# Changing a minibinder against a rubrerythrin family protein

The target is a rubrerythrin family protein from Archaea.

Target sequence: MGKLEDLMLEGMLTELKATLLYAEAEKRATDEGYANVARMFKALSDAEKIHLNLFSRLYYGRDATEEDVENLKGKVGFNVGTTKENLNVCAEVEDETKQYIDAANTAIENGNPGAYVVFTQLAQVGESHANACRNALKHVEKEEDMQPEKIYVCPTCGYIQVGEPPYRCPVCDEPGKNFIKY

Starting binder sequence: DEELEEKRRKLRELLREIFEFLKEYFPHISESVALRAFPNLQEKTGVSKDEFKKVFREVWREVMGEENQ

In silico complex, binder last:
Amino acid sequence: MGKLEDLMLEGMLTELKATLLYAEAEKRATDEGYANVARMFKALSDAEKIHLNLFSRLYYGRDATEEDVENLKGKVGFNVGTTKENLNVCAEVEDETKQYIDAANTAIENGNPGAYVVFTQLAQVGESHANACRNALKHVEKEEDMQPEKIYVCPTCGYIQVGEPPYRCPVCDEPGKNFIKY
Amino acid sequence: DEELEEKRRKLRELLREIFEFLKEYFPHISESVALRAFPNLQEKTGVSKDEFKKVFREVWREVMGEENQ
Repeated sequence: MGKLEDLMLEGMLTELKATLLYAEAEKRATDEGYANVARMFKALSDAEKIHLNLFSRLYYGRDATEEDVENLKGKVGFNVGTTKENLNVCAEVEDETKQYIDAANTAIENGNPGAYVVFTQLAQVGESHANACRNALKHVEKEEDMQPEKIYVCPTCGYIQVGEPPYRCPVCDEPGKNFIKY
Repeated sequence: DEELEEKRRKLRELLREIFEFLKEYFPHISESVALRAFPNLQEKTGVSKDEFKKVFREVWREVMGEENQ
């Protein structure tokens, strides 16, 4: 009860922090001349907002209000680095994936199958985010932008696809035609 | 026996709660994707893989009922 509620709150704070960091990373990538990486960070920021709403539904039983978001903003802090540094932060999802798997086990042990579903699915979604960031990082390490590929985000779970959208989301089966293009 | 029946009952209850959540928030998810999404769940339940899949399908039909689009 209290431990699981704390994990869901931490999930909301983590996703809000990511939302805000990636919004600033978009601006930084633009300023550094990485226009395509900037588009990817915009997509990532919006995807983490989707995750915030999933945790809000678990925690509040509803979507977060503007007041809820403002209160949560007071509790998060982050540092914006260079584009290379910001891509490294995104690429470190392996630790985040393990954290979400551990949280899913806690949820099932505490009789909360909804939280179990969310944590389990977000571990899979995080892999897609990390892959996108790792690929972009290979270009930025050479001081080059990523290729001008289309970027798509699943509106239900935040799965990200660089290139053509899949027929259906591999995490949640959302039709590919509904993906948000960036 | 009574132990197996109890494990099946608990599994059905757990799956129903999971599927009601999926129905609400992940409306397009198919049975096959859902089955793959929770690979460690079978092990925690103490039933065989075949029994898990059987119960999974049965509860899926009870909660989701209609064909996924």

Every structure and every effect on binding described here is a computer prediction, not a measurement.

## S30M and F38A

What happens when the starting binder's loop residue Ser30 becomes methionine and Phe38, in helix 2, becomes alanine?

The result is a large predicted loss. Ser30 originally hydrogen-bonds to the target's Asp173, while Phe38 lies against the target's Tyr116, Val117 and Thr120. The mutant cannot be placed reliably on the target, so its contacts are unknown. Removing the ring plausibly leaves a hydrophobic patch uncovered, although either change could contribute. The starting design remains the current lead.

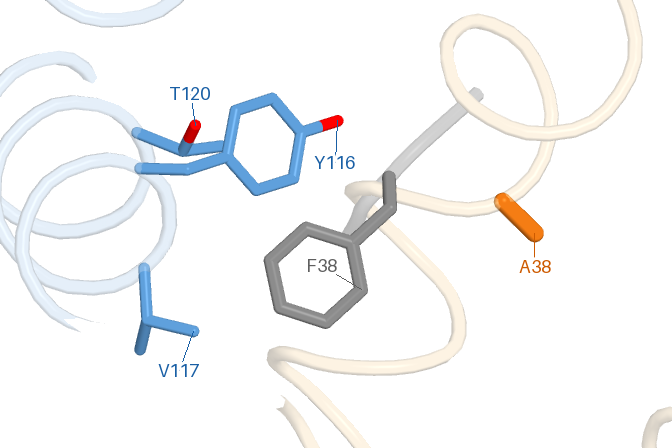
F38A, with the mutant laid onto the starting pose, shows the old side chain in gray, the new one in orange and target residues Tyr116, Val117 and Thr120 in blue. Each close-up shows one of several predicted models, with close polar atoms joined by dashes; some don't hold up in repeat predictions, and the text doesn't count them.

## K44M

How does methionine compare with Lys44 in the binder's helix 2?

Predicted binding is about the same, and lysine stays. Lys44 touches the target's Asn105 and Ile108, whereas methionine touches only Ile108. The positive charge appears to be dispensable here.

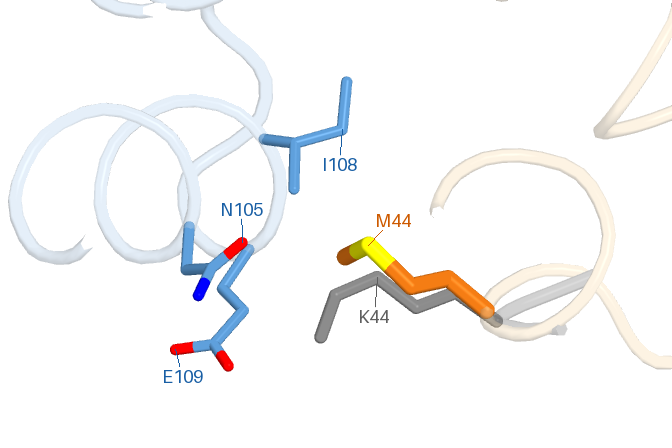
K44M beside target residues Asn105, Ile108 and Glu109.

## V33R

What follows from replacing Val33, in the binder's helix 2, with arginine?

This change brings a predicted gain. Valine only rests against the target's Asp173. Arginine forms a salt bridge with that aspartate, reaches Pro170 and Val171 in the same target loop, and hydrogen-bonds to the Pro170 backbone. A long, positive side chain seems well matched to a loop offering both a carboxylate and a backbone carbonyl. V33R is carried forward.

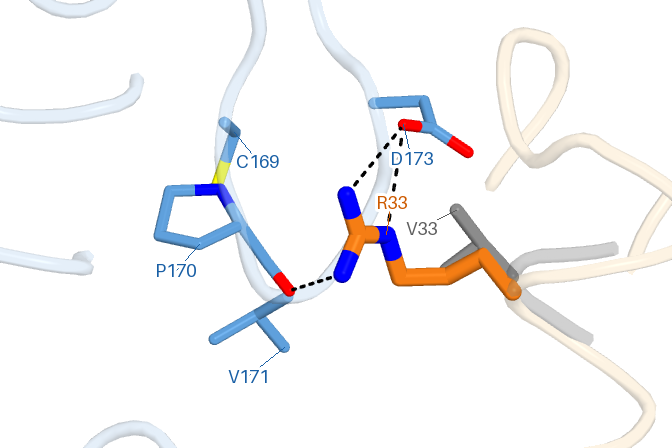
V33R with target residues Pro170, Val171 and Asp173.

## H28W and R33N

What if the binder's loop residue His28 becomes tryptophan while the new Arg33 becomes asparagine?

The pair gives a predicted loss and is dropped. Trp28 keeps histidine's contacts with the target's Asp173, Glu174 and Pro175, and adds a hydrogen bond to Glu174. Asn33 hydrogen-bonds to the target's Pro170 backbone and Asp173, but gives up the salt bridge and the packing against Pro170 and Val171. Neutral hydrogen bonds may not replace arginine's charge and reach, though tryptophan could share the blame.

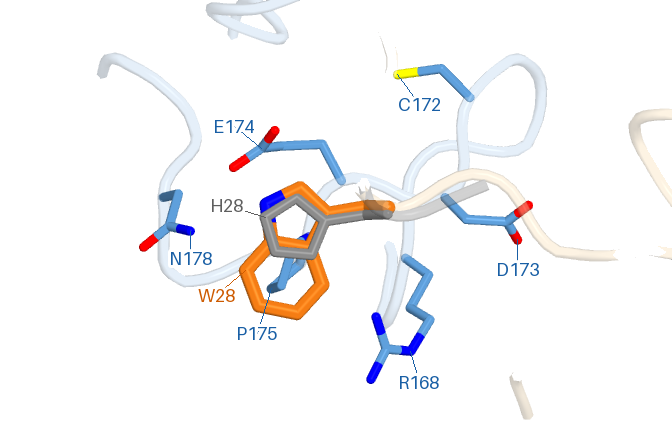
H28W near target residues Asp173, Glu174 and Pro175.

## F21V and I29M

How does the binder fare with valine for Phe21 in helix 1 and methionine for Ile29 in the loop?

A gain is predicted, and this mutant becomes the current lead. Val21 still meets the target's Gly114 and Val117 but no longer reaches Leu58 or Val118. Met29 preserves isoleucine's packing and backbone-to-backbone hydrogen bond with the target's Cys172. Nearby, the binder's Tyr25 picks up the target's Val118, and the binder's Phe26 picks up the target's Cys157 and Cys172. A smaller residue at 21 may let these rings settle closer, but neither change is tested alone.

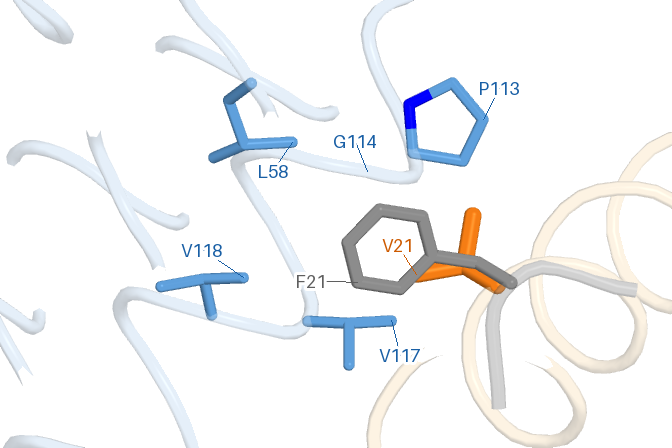
F21V facing target residues Leu58, Gly114, Val117 and Val118.

## P39S and K53V

What comes of turning the binder's Pro39, in helix 2, into serine and Lys53, in helix 3, into valine?

Together they yield a predicted gain, and both are kept. Neither position holds a lasting contact with the target before or after, so direct contacts do not explain it. Elsewhere, the binder's Ile18 and Leu41 gain contact with the target's Val117 and Ile108, respectively, and the binder's Asn40 gains a hydrogen bond to the target's Tyr116. The binder's Arg33 loses touch with the target's Cys172. Replacing proline, which constrains the backbone, may let helix 2 adjust.

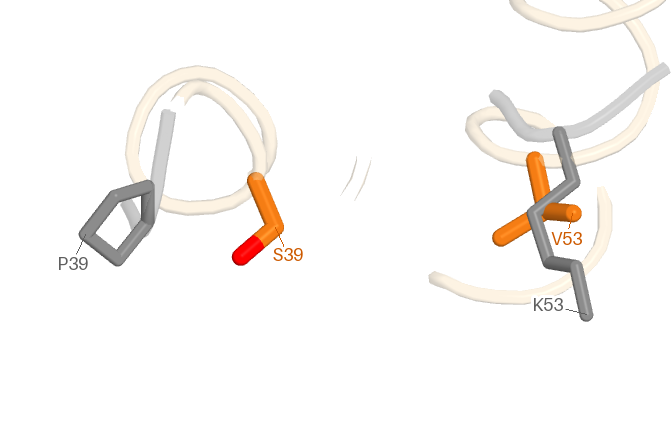
P39S and K53V, with no target residue near enough to draw.

## H28A and A37N

What is the effect of alanine at the binder's loop position 28, combined with asparagine for Ala37 in helix 2?

The prediction hardly moves, so the current lead stands. Ala28 only grazes the target's Asp173 to Pro175 stretch, where histidine rests. Ala37 scarcely reaches the target, whereas Asn37 hydrogen-bonds to the target's Gln121 and Val171 backbone. The changes might offset each other, or both might matter little.

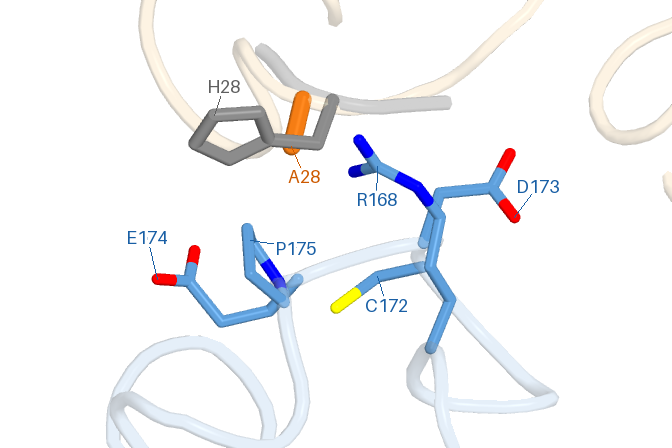
H28A alongside target residues Cys172, Asp173, Glu174 and Pro175.

## N40L and L41I

How does the binder respond when the helix 2 neighbours Asn40 and Leu41 become leucine and isoleucine?

It shows a predicted loss, and neither change is kept. Leu40 cannot make asparagine's hydrogen bond to the target's Tyr116 and finds no stable partner. Ile41 retains leucine's contact with Tyr116 but loses the target's Ile108, perhaps because it branches closer to the backbone. Either missing interaction could account for the result.

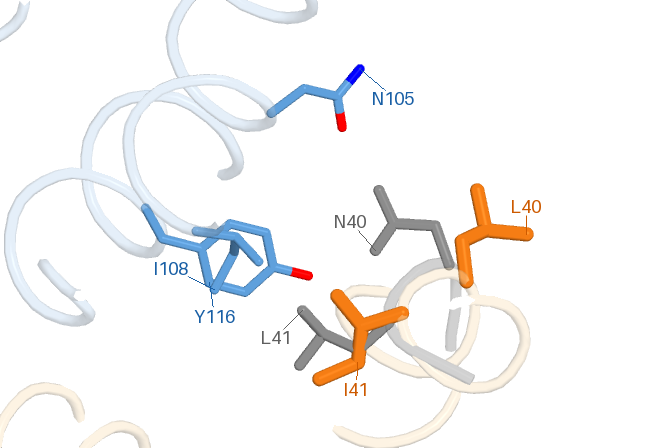
N40L and L41I with target residues Asn105, Ile108 and Tyr116.

## R33F and N40H

What do phenylalanine for Arg33 and histidine for Asn40 do in the binder's helix 2?

They produce a large predicted loss and are set aside. His40 maintains the hydrogen bond to the target's Tyr116. Phe33 lies along the target's Pro170 to Asp173 stretch, but can form neither arginine's salt bridge nor its hydrogen bond. The binder's Phe26 also loses the target's Leu54 and Cys157. The missing polar interactions at 33 are the likelier cause, though this pair cannot prove it.

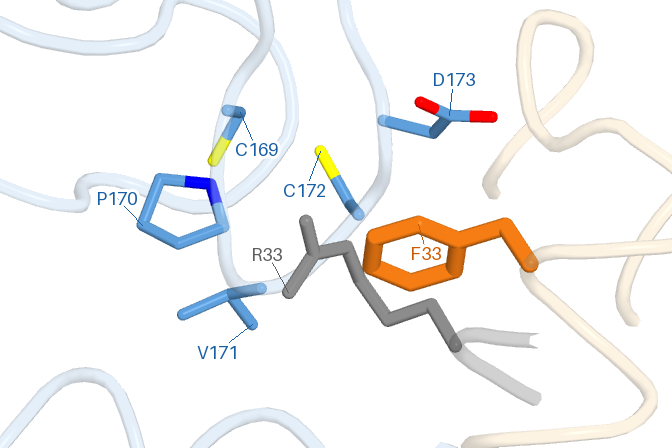
R33F next to target residues Pro170, Val171, Cys172 and Asp173.

## Y25E

What happens if Tyr25, in the binder's helix 1, becomes glutamate?

Neither a gain nor a loss is predicted, and tyrosine stays. Tyr25 contacts the target's Leu54, Arg57, Leu58 and Val118. Glutamate keeps Leu54 and Arg57 and forms a salt bridge with the latter, while the binder's Phe26 loses the target's Cys157 and Cys172. The charge pair may roughly repay the lost packing.

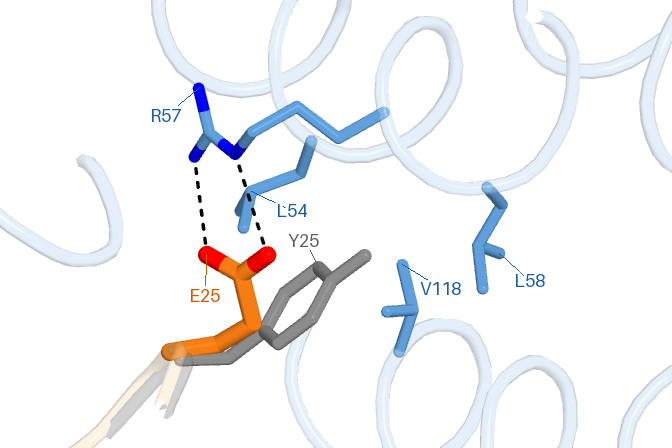
Y25E among target residues Leu54, Arg57, Leu58 and Val118.

## H28Y

How does tyrosine compare with His28 in the binder's loop?

The two are about level in predicted binding, so histidine remains. Tyrosine covers the same target residues, Asp173, Glu174 and Pro175, and its backbone hydrogen-bonds to the target's Arg168. That bond brings no evident benefit, and the position seems tolerant of either ring.

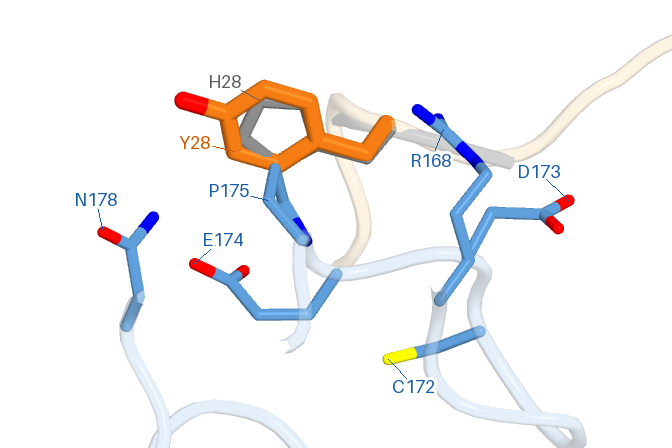
H28Y with target residues Arg168, Asp173, Glu174 and Pro175.

## Y25F and F38Y

What results when the binder's Tyr25 gives up its hydroxyl in helix 1 and Phe38 acquires one in helix 2?

Predicted binding is essentially unchanged, and the current lead stays. Phe25 keeps all of tyrosine's contacts, suggesting that the hydroxyl adds little. Tyr38 still meets the target's Tyr116 and Thr120, and trades contact with Val117 for a hydrogen bond to Gln121. The binder's Asn40 loses its bond to Tyr116, and its Leu41 leaves the target's Ile108, so the effects may cancel.

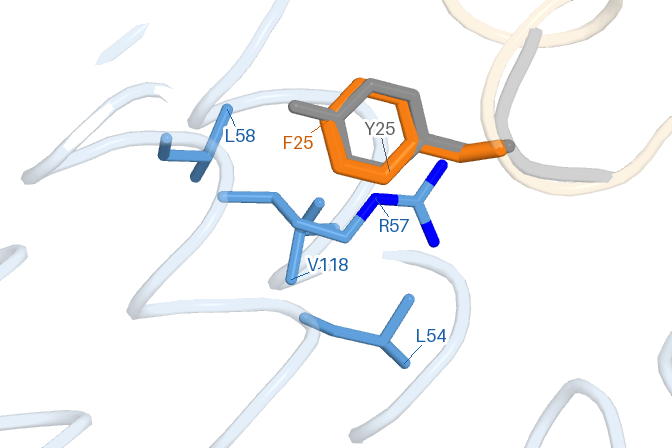
Y25F against target residues Leu54, Arg57, Leu58 and Val118.

## E17F and A37F

What if phenylalanine replaces both Glu17 in the binder's helix 1 and Ala37 in helix 2?

A loss is predicted, and the mutant is discarded. Phe17 touches the target's Pro113, as glutamate does. Phe37 reaches the target's Gln121, Gln124 and Val171, where alanine makes little contact. The contacts alone do not explain the loss. A bulky nonpolar ring may sit poorly among glutamines, or the charge at 17 may be useful.

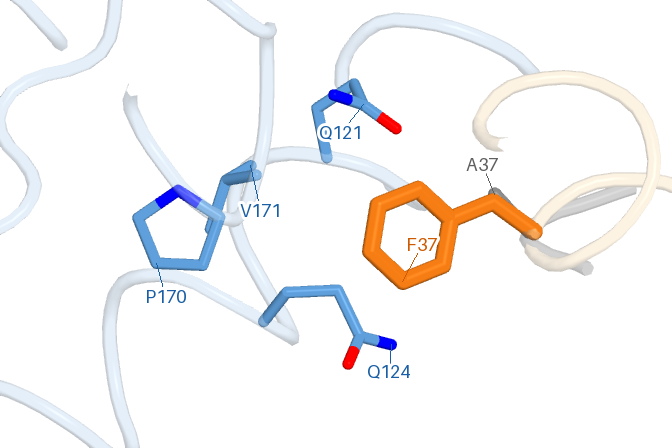
A37F near target residues Gln121, Gln124 and Val171.

## Y25W and F26R

How does the binder do with tryptophan for Tyr25 in helix 1 and arginine for the adjoining loop residue Phe26?

The predicted loss is large, leaving the current lead in place. Trp25 has the same partners as tyrosine. Arg26 hydrogen-bonds to the target's Gln121 and Thr156 backbone but loses phenylalanine's contacts with Leu54 and Val117. The backbone bond between the binder's Met29 and the target's Cys172 also disappears. Since position 25 accepts other changes, the likelier problem is a charge at 26 entering a partly hydrophobic site and disturbing the loop.

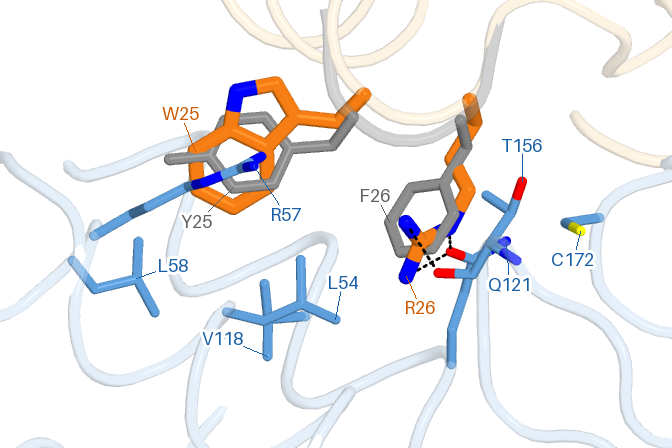
Y25W and F26R with target residues Leu54, Arg57, Gln121, Thr156 and Cys172.

## I18V and K44A

What follows when the binder's Ile18, in helix 1, shortens to valine and Lys44, in helix 2, to alanine?

The prediction stays about even, and neither change is adopted. Val18 keeps the target's Pro113 but loses Tyr116 and Val117. Ala44 only brushes the target's Ile108, giving up Asn105 and the salt bridge that lysine makes with Glu109 in the current lead. The binder's Asn40 may compensate, as it now hydrogen-bonds to Asn105 and leans on Tyr116.

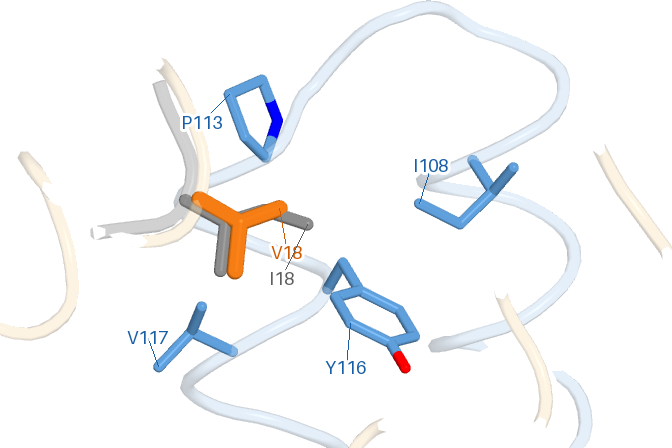
I18V beside target residues Pro113, Tyr116 and Val117.

## R33H and F38L

What is the effect of histidine for Arg33 and leucine for Phe38 in the binder's helix 2?

This mutant suffers a large predicted loss and is not kept. His33 hydrogen-bonds to the target's Asp173 and the backbones of Pro170 and Val171, but lacks the salt bridge. Leu38 retains the target's Tyr116 while losing Val117 and Thr120. The binder's Tyr25 and Phe26 also shed contacts. Both the missing charge and the smaller hydrophobic surface plausibly contribute.

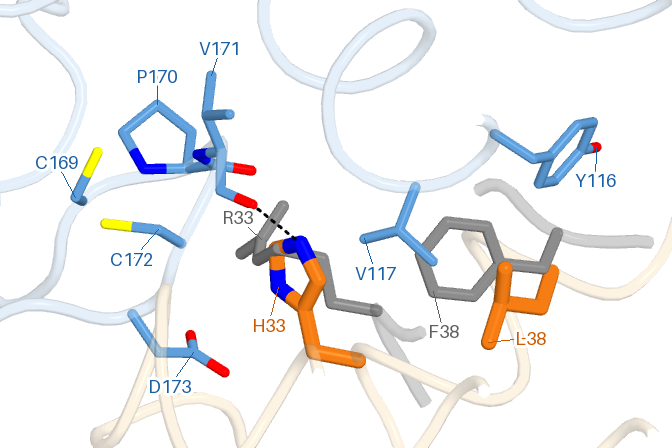
R33H and F38L with target residues Tyr116, Val117, Pro170, Val171 and Asp173.

## S30Q and K44Y

What happens with glutamine for Ser30 in the binder's loop and tyrosine for Lys44 in helix 2?

No appreciable difference is predicted, and the current lead is retained. Gln30 loses serine's side-chain hydrogen bond to the target's Asp173, but keeps the backbone one and rests against Arg168 and Asp173. Tyr44 exchanges the salt bridge with the target's Glu109 for a hydrogen bond to Asn105, still touching Ile108 and Glu109. These trades appear roughly equal.

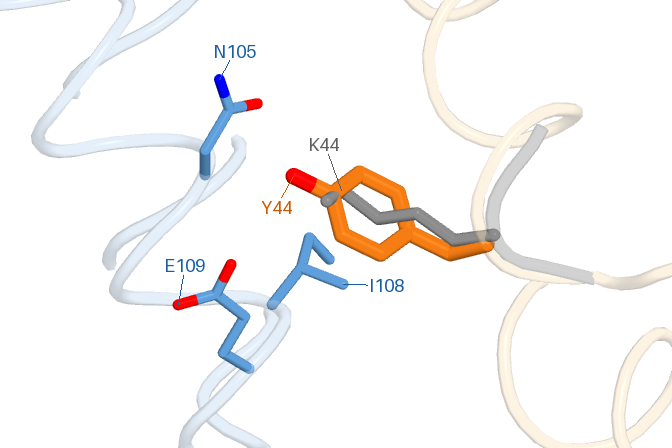
K44Y facing target residues Asn105, Ile108 and Glu109.

## What this target wants from a binder

The best design carries V33R, F21V, I29M, P39S and K53V. It shows a large predicted gain over the start, with a confidently modelled interface.

Final binder sequence: DEELEEKRRKLRELLREIFEVLKEYFPHMSESRALRAFSNLQEKTGVSKDEFVKVFREVWREVMGEENQ

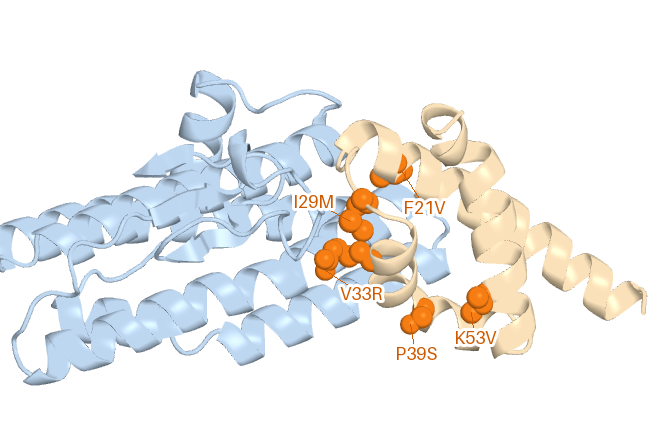
The final complex, with the target in pale blue, the binder in pale orange and side chains that differ from the start as orange spheres.

The predictions favor a binder that holds the target's Pro170 to Asp173 loop through polar interactions. Arginine at binder position 33 has the clearest support: it gives a predicted gain alone, and every mutant replacing it loses, though always alongside another change. The backbones of binder residues 29 and 30 add hydrogen bonds to the target's Cys172 and Asp173.

Around the target's Val117, the predictions favor aromatic rings: phenylalanine at binder position 26, and phenylalanine or possibly tyrosine at 38. The binder's Asn40 and Leu41 support them with a hydrogen bond to the target's Tyr116 and packing against Ile108. The binder's Val21 with Met29, and Ser39 with Val53, are favored as pairs. Binder positions 25 and 44 accept varied side chains, and 18, 28 and 30 show some latitude.

The paired changes suggest avoiding a neutral residue at 33, arginine at 26, a smaller aliphatic residue at 38, leucine at 40 with isoleucine at 41, and phenylalanines at both 17 and 37. Extra contacts alone do not ensure a predicted gain.